Editing a minibinder against a Proboscia inermis protein

The starting design was a 71-residue minibinder that lay with its first strand along a strand of the target and its first helix against the neighbouring surface. The target was a pyrroline-5-carboxylate reductase dimerisation domain-containing protein from Proboscia inermis, or possibly one domain of it. All structures and outcomes described here were computed, not measured.

Target sequence: MICLPSVSTLQGMCLMVPKDHSEDNNIKTMFESLGGCIECESEEIMRAMMVPTGLMGPMYAILQSNRDWLVEKGVPPGDASFFLAKLYLGMMLDAEKDCHDPEHFDNLVHEQTPGGLNEQSIENLKRMNAFDSYRSAMDSMLSRLEGKTDGYVDNT

Starting binder sequence: GRLKIYLFLTPKDKDITNEEIAQYVADLVRDYFDKSSYDEIEVSLERRGSLYKIRVTKEGTTIELIIKGNQ

Backbone model:
Amino acid sequence: MICLPSVSTLQGMCLMVPKDHSEDNNIKTMFESLGGCIECESEEIMRAMMVPTGLMGPMYAILQSNRDWLVEKGVPPGDASFFLAKLYLGMMLDAEKDCHDPEHFDNLVHEQTPGGLNEQSIENLKRMNAFDSYRSAMDSMLSRLEGKTDGYVDNT
Amino acid sequence: GRLKIYLFLTPKDKDITNEEIAQYVADLVRDYFDKSSYDEIEVSLERRGSLYKIRVTKEGTTIELIIKGNQ
């Protein structure tokens, strides 16, 4: 059973469709206390917004891959895991801080030191299609949610 | 009409099960409908793998909730 604990222990998002047209929108208010609620203009938009919820596993796989790489370089596994978790948490806190500004993520990408490691890494991963591969996976998830395919990428 | 709600909930407390989350949500929805009419509220909870589907039917209107809890 979920108690409504302090804000620090609550995580969740609610997507609703259609937008409530009545003045008595108590169901939205109930779910906003769970972390937030977005009223979608259409079912198509709601399905699109559901897609990123399927990227949690890939994020954990990225952390796993980074940890393994550090271990191969001689970092003790516990130190690698701790360092990566703290690093990425700080990054996500920065992403959340001003997230209502539609340019915030653009600024975070553009504020990397010119000629530095982060700028170079963005360019390298872009050339290697890392970001485009994520977008293709998102398209595949959407196609599955629409009932059009089984969701696997057909490139083999 | 038909109201669809998708909930993505990740409990920070490891002692909270997906079933407990689903039951809590079902209770919230039941309380919402008690404000309107009590006579024809059916609440069912169905587990589909790591997802829970809650169906609430009231006076010919159906609300479907799809809950994606933690594993």

Binder residues Lys4, Tyr6, Phe8 and Thr10 formed backbone hydrogen bonds with target Val17, Leu15, Met13 and Gln11, respectively. Between them, binder Ile5, Leu7 and Leu9 met a hydrophobic surface that included target Phe31 and Leu34, while the binder helix contributed Tyr24, Leu28 and Tyr32. Each variant was made from and compared with the best design so far, called the parent sequence. Residues below belong to the binder unless identified as the target's.

The Y6F variant ranked higher than the starting design. Tyr6 had rested against target Leu15, Met46 and Met50 and hydrogen-bonded to target Thr53. Phenylalanine kept the backbone pairing and made nonpolar contact with target Leu15, Met50 and Thr53. This largely hydrophobic site probably did not repay the cost of burying a hydroxyl group. Y6F was carried forward.

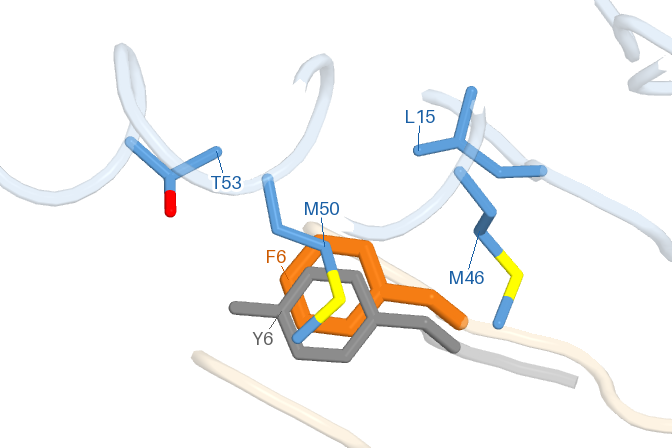
Y6F beside target Leu15, Met46, Met50 and Thr53, with the old side chain gray, the new one orange and target residues blue. Each close-up shows one of several predicted models, with close polar atoms joined by dashes; some don't hold up in repeat predictions, and the text doesn't count them.

L3F/F33L came out behind in the prediction. Phe3 extended the contact with target Met16 to target Pro18, Asp20 and Ile27, but Leu33 did not maintain the contact that Phe33 had made with target Ile27. Val25 also lost touch with target Phe31. A looser fit of the helix may have outweighed the gains on the strand, although the edits were not separated.

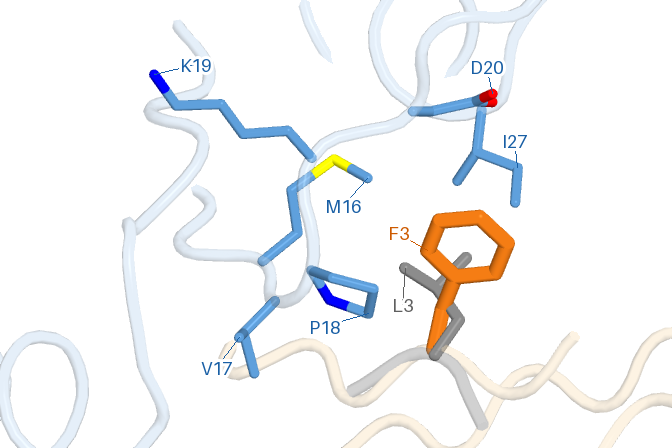
L3F with target Met16 through Asp20 and Ile27.

With F6L/K12M, the design was less likely to bind, by the model. Phe6 had occupied the site around target Leu15 and Met50, and Lys12 had lain against target Ser8 and Thr9. The variant could not be placed reliably on the target, so there were no new contacts to show which edit was responsible.

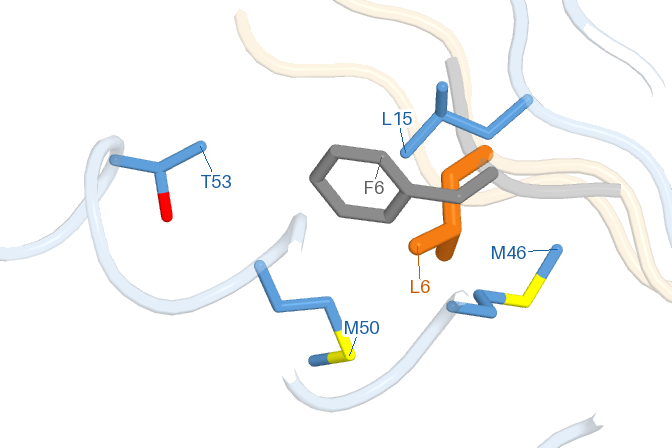
F6L with target Leu15, Met46, Met50 and Thr53.

I5Q/Y24F/K58I ranked far lower than the parent sequence, and its position on the target was uncertain. Ile5 had contacted target Met16 and Ile27, Tyr24 had contacted target Ser6 and Leu10, and Lys58 had no consistent partner. A polar amide in the hydrophobic surroundings of position 5 was a plausible cause, but the other edits could not be excluded.

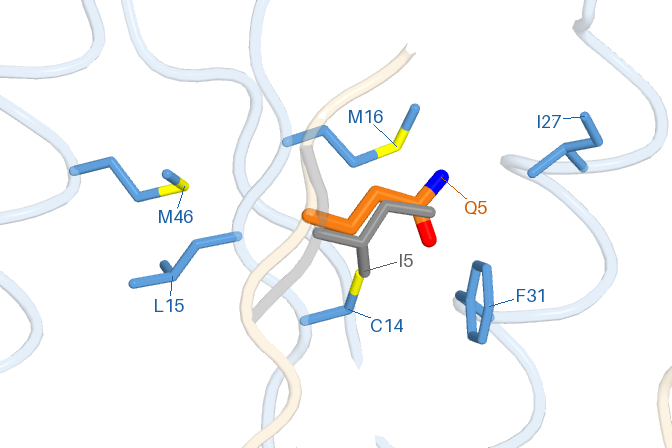
I5Q among target Cys14, Leu15, Met16, Ile27, Phe31 and Met46.

F8V left the ranking essentially unchanged. Valine preserved the backbone bond to target Met13 and the contact with target Thr53, but no longer reached target Met56. Contacts appeared elsewhere, including one between Ile5 and target Phe31. The large ring therefore seemed dispensable, though the parent sequence kept Phe8.

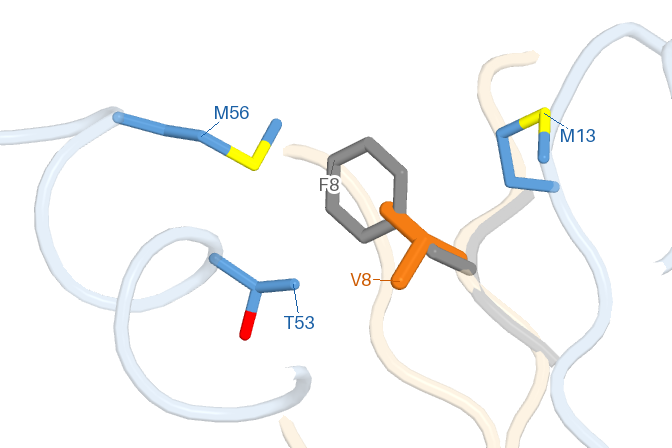
F8V beside target Met13, Thr53 and Met56.

The prediction put I5T/I21W/K58F far behind, with no dependable bound arrangement. Threonine offered less hydrophobic surface where Ile5 had met target Met16 and Ile27, and tryptophan added considerable bulk where Ile21 had met target Leu10. Either might have disrupted the fit, and an indirect effect from position 58 also remained possible.

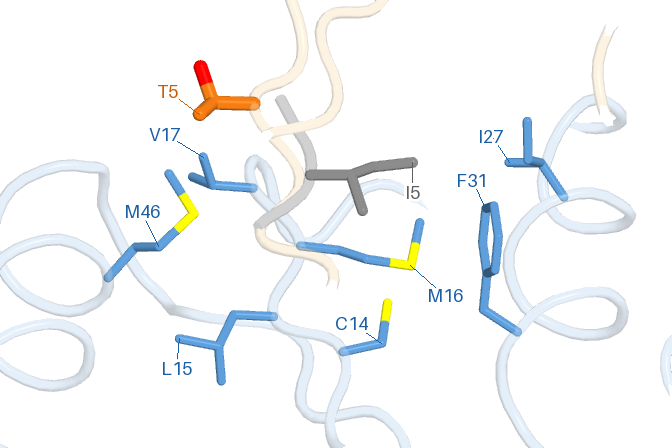
I5T, with the variant superimposed on the parent's pose, near target Cys14 through Val17, Ile27, Phe31 and Met46.

P11S/Y24F came out ahead in the prediction. Serine, like the proline before it, only grazed target Thr9 and Leu10. Phe24 gave up the hydrogen bond from tyrosine to target Ser6, but stayed against target Ser6 and Leu10 and added target Pro5. Elsewhere, Tyr32 gained a hydrogen bond to the backbone of target Ile27, while Lys68 lost one to that of target Thr53. A less polar ring may have suited the patch, or removing proline may have relaxed the end of the strand. Both edits entered the parent sequence.

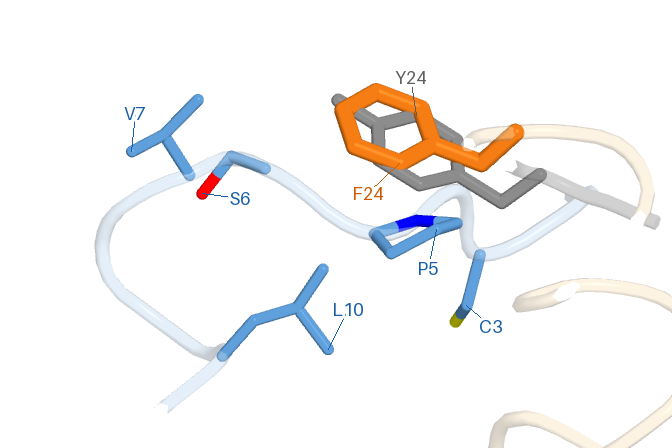
Y24F with target Cys3, Pro5, Ser6, Val7 and Leu10.

K12N/D13I ranked lower. Lys12 had formed a backbone hydrogen bond with target Thr9, which Asp13 had also brushed, whereas neither new residue held a lasting contact. Tyr32 and Phe33 lost contacts as well. Because the missing bond at position 12 involved the main chain, the pair of edits probably altered the shape of the loop.

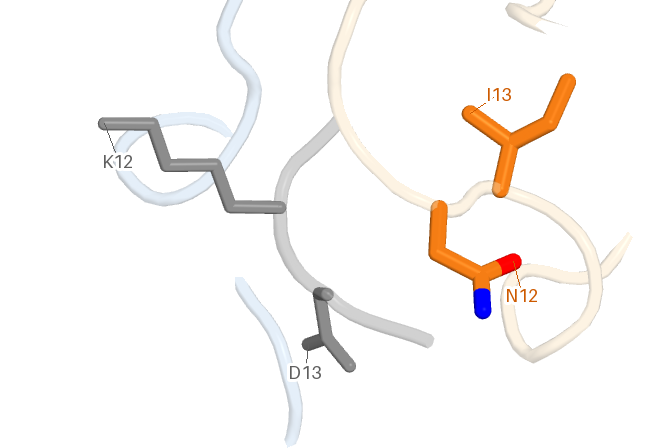
K12N/D13I, with the old binder superimposed on the new pose and no target residue near enough to draw.

L65I/K68Q made the design more likely to bind, by the model. Position 65 had no regular target contact before or after. Lys68 had leaned on target Met56, while Gln68 only skimmed target Thr53. Val25 regained target Phe31, and Tyr32 lost its bond to the backbone of target Ile27. These contacts did not clearly explain the gain. Both edits were retained.

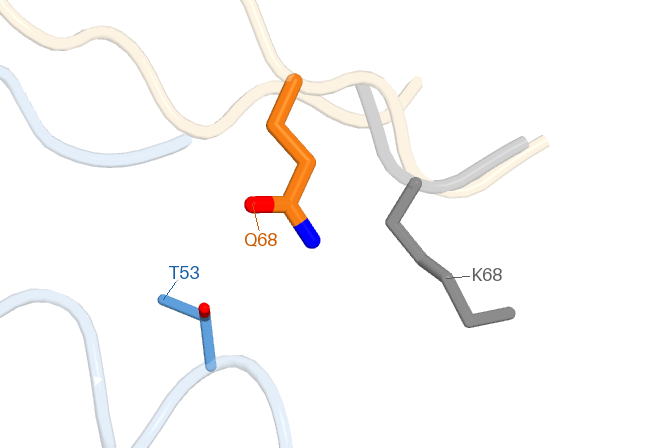
K68Q beside target Thr53, with the old binder superimposed on the new pose.

K4Y/L7I fell behind the parent sequence in the prediction. Tyr4 kept the backbone bond to target Val17 but lost the packing and salt bridge that lysine had made with target Glu43. Ile7 touched target Cys14 and Phe31, just as leucine had. Loss of the charge pair was thus the likelier explanation, although neither edit was tested alone.

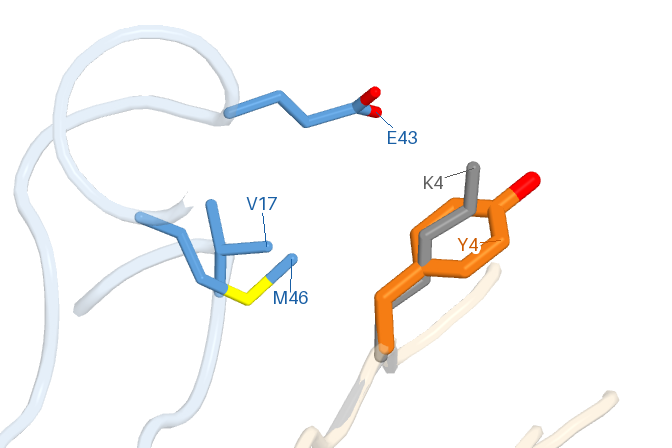
K4Y with target Val17, Glu43 and Met46.

The F8V/L9T/T10Y variant was far less likely to bind, by the model. Val8 again fell short of target Met56, and Tyr10 added side-chain contact with target Gln11 while keeping its backbone bond. Thr9 exchanged leucine's hydrophobic contact with target Leu34 for a hydrogen bond to the backbone of target Gln11. Since F8V alone had been neutral in an earlier parent, suspicion fell on the other edits or their combination, particularly the lost packing at position 9.

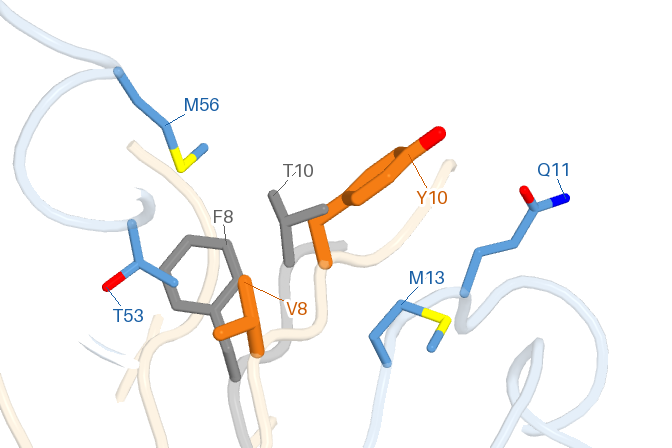
F8V/T10Y with target Gln11, Met13, Thr53 and Met56.

F8E/K12R ranked about level with the parent sequence and was not adopted. Glu8 held the backbone bond to target Met13 and the contact with target Thr53, while losing target Met56. Arg12 preserved the backbone bond to target Thr9, and Ile63 picked up target Glu23. Tolerance of even a charged residue suggested that position 8 contributed mainly through its backbone.

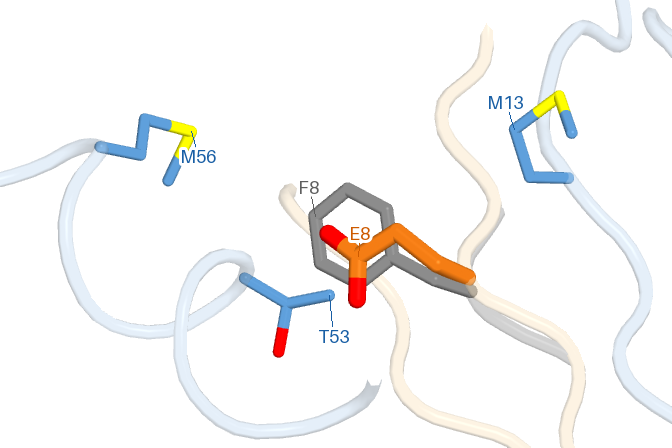
F8E beside target Met13, Thr53 and Met56.

For T10Y/R47K/T62D, the ranking was higher. Tyr10 retained threonine's backbone bond to target Gln11 and also laid its side chain against that residue, as a flat ring can against an amide. Positions 47 and 62 remained without stable target contacts. Gly1, Leu3 and Leu28 gained contacts with target His21, Glu23 and Phe31, respectively, while Ile5 and Phe33 lost some packing. Tyrosine offered the most direct explanation, but the other edits could have acted through the binder's fold. All three were carried forward.

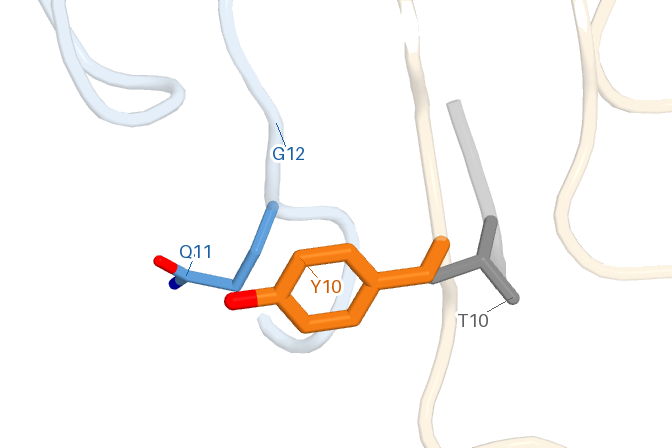
T10Y beside target Gln11 and Gly12.

L9T/Y32T/N70H came out behind in the prediction. Thr9 lost target Leu34 and made only glancing contact with the target strand. Thr32 touched target Asn26, Ile27 and Met30 but lacked tyrosine's hydrogen bond to target Asn26. Whereas Asn70 had scarcely reached target Met56, His70 settled against target Met56 and Tyr60 and hydrogen-bonded to the latter. Those additions apparently did not offset the losses.

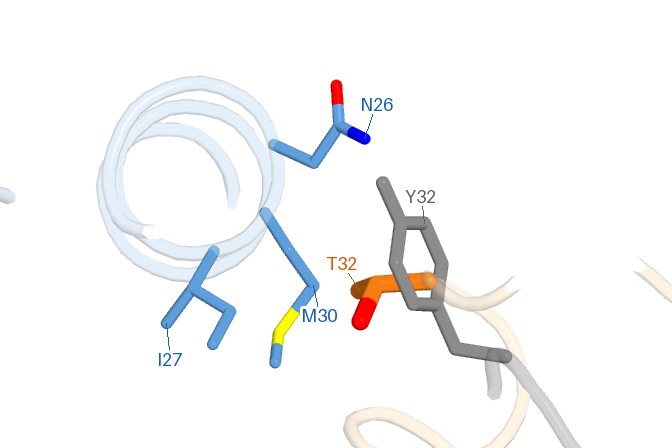
Y32T with target Asn26, Ile27 and Met30.

L9T/Y32T, with Asn70 left in place, also ranked lower than the parent sequence. The contact with target Leu34 and the hydrogen bond to target Asn26 disappeared again, so the setback did not require His70. The two threonines were not tested separately, but every variant containing L9T had fared worse, consistent with a need for a longer hydrophobic side chain there.

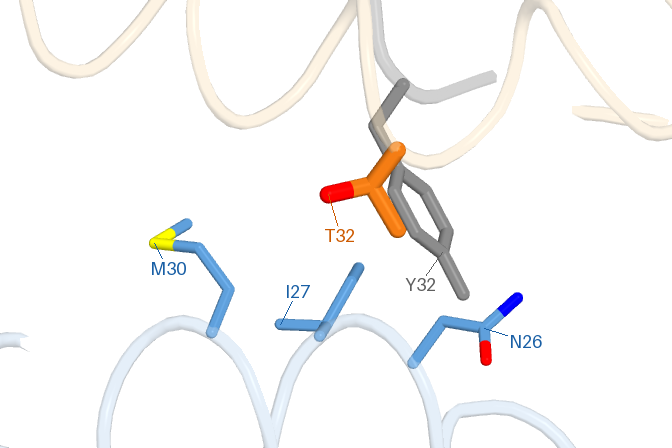
Y32T in the two-edit variant, with target Asn26, Ile27 and Met30.

F6S/Y10P ranked far lower. Ser6 kept its backbone bond and still touched target Met50, but lost the ring's packing against target Leu15. Pro10 remained against target Gln11 without the backbone hydrogen bond, as expected for a residue with no amide hydrogen. The variant probably suffered from both an underfilled hydrophobic site and interrupted strand pairing.

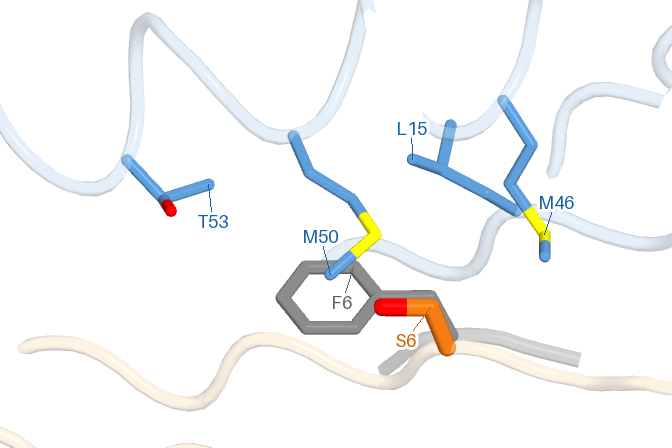
F6S with target Leu15, Met46, Met50 and Thr53.

The best design overall carried Y6F/T10Y/P11S/Y24F/R47K/T62D/L65I/K68Q. It came out far ahead of the starting design in the prediction, and its interface was modelled with confidence.

Final binder sequence: GRLKIFLFLYSKDKDITNEEIAQFVADLVRDYFDKSSYDEIEVSLEKRGSLYKIRVTKEGTDIEIIIQGNQ

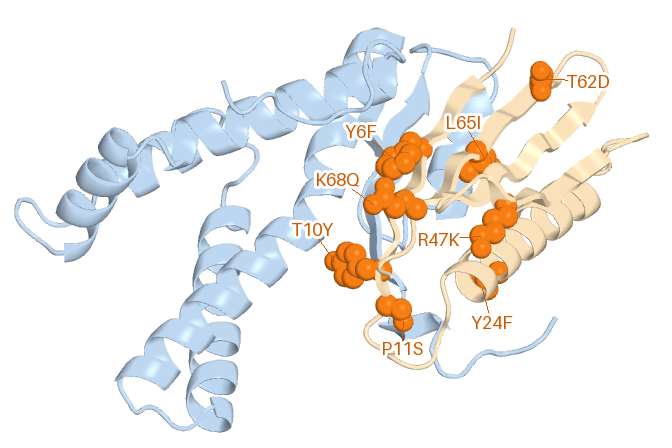
The final complex, with the target pale blue, the binder pale orange and side chains that differ from the start shown as orange spheres.

Against this target, the predictions favored a binder strand paired through positions 4, 6, 8 and 10 with target Val17, Leu15, Met13 and Gln11. The preferred designs had lysine at 4 opposite target Glu43, phenylalanine at 6 against target Leu15 and Met50, and tyrosine at 10 against target Gln11. Aliphatic residues at 5, 7 and 9 covered target Ile27, Phe31 and Leu34, while position 8 accepted varied side chains. On the binder helix, hydrophobic residues at 21, 24, 25, 28, 29 and 33 covered target Leu10, Met30 and Phe31, and Tyr32 hydrogen-bonded to target Asn26.

Mostly on the evidence of combined edits, the predictions disfavored polar residues at binder positions 5 and 9, smaller side chains at 6, 32 and 33, and loss of the positive charge at 4. They also weighed against changes that removed backbone hydrogen bonds, whether a proline at 10 or a reworked loop at 12 and 13.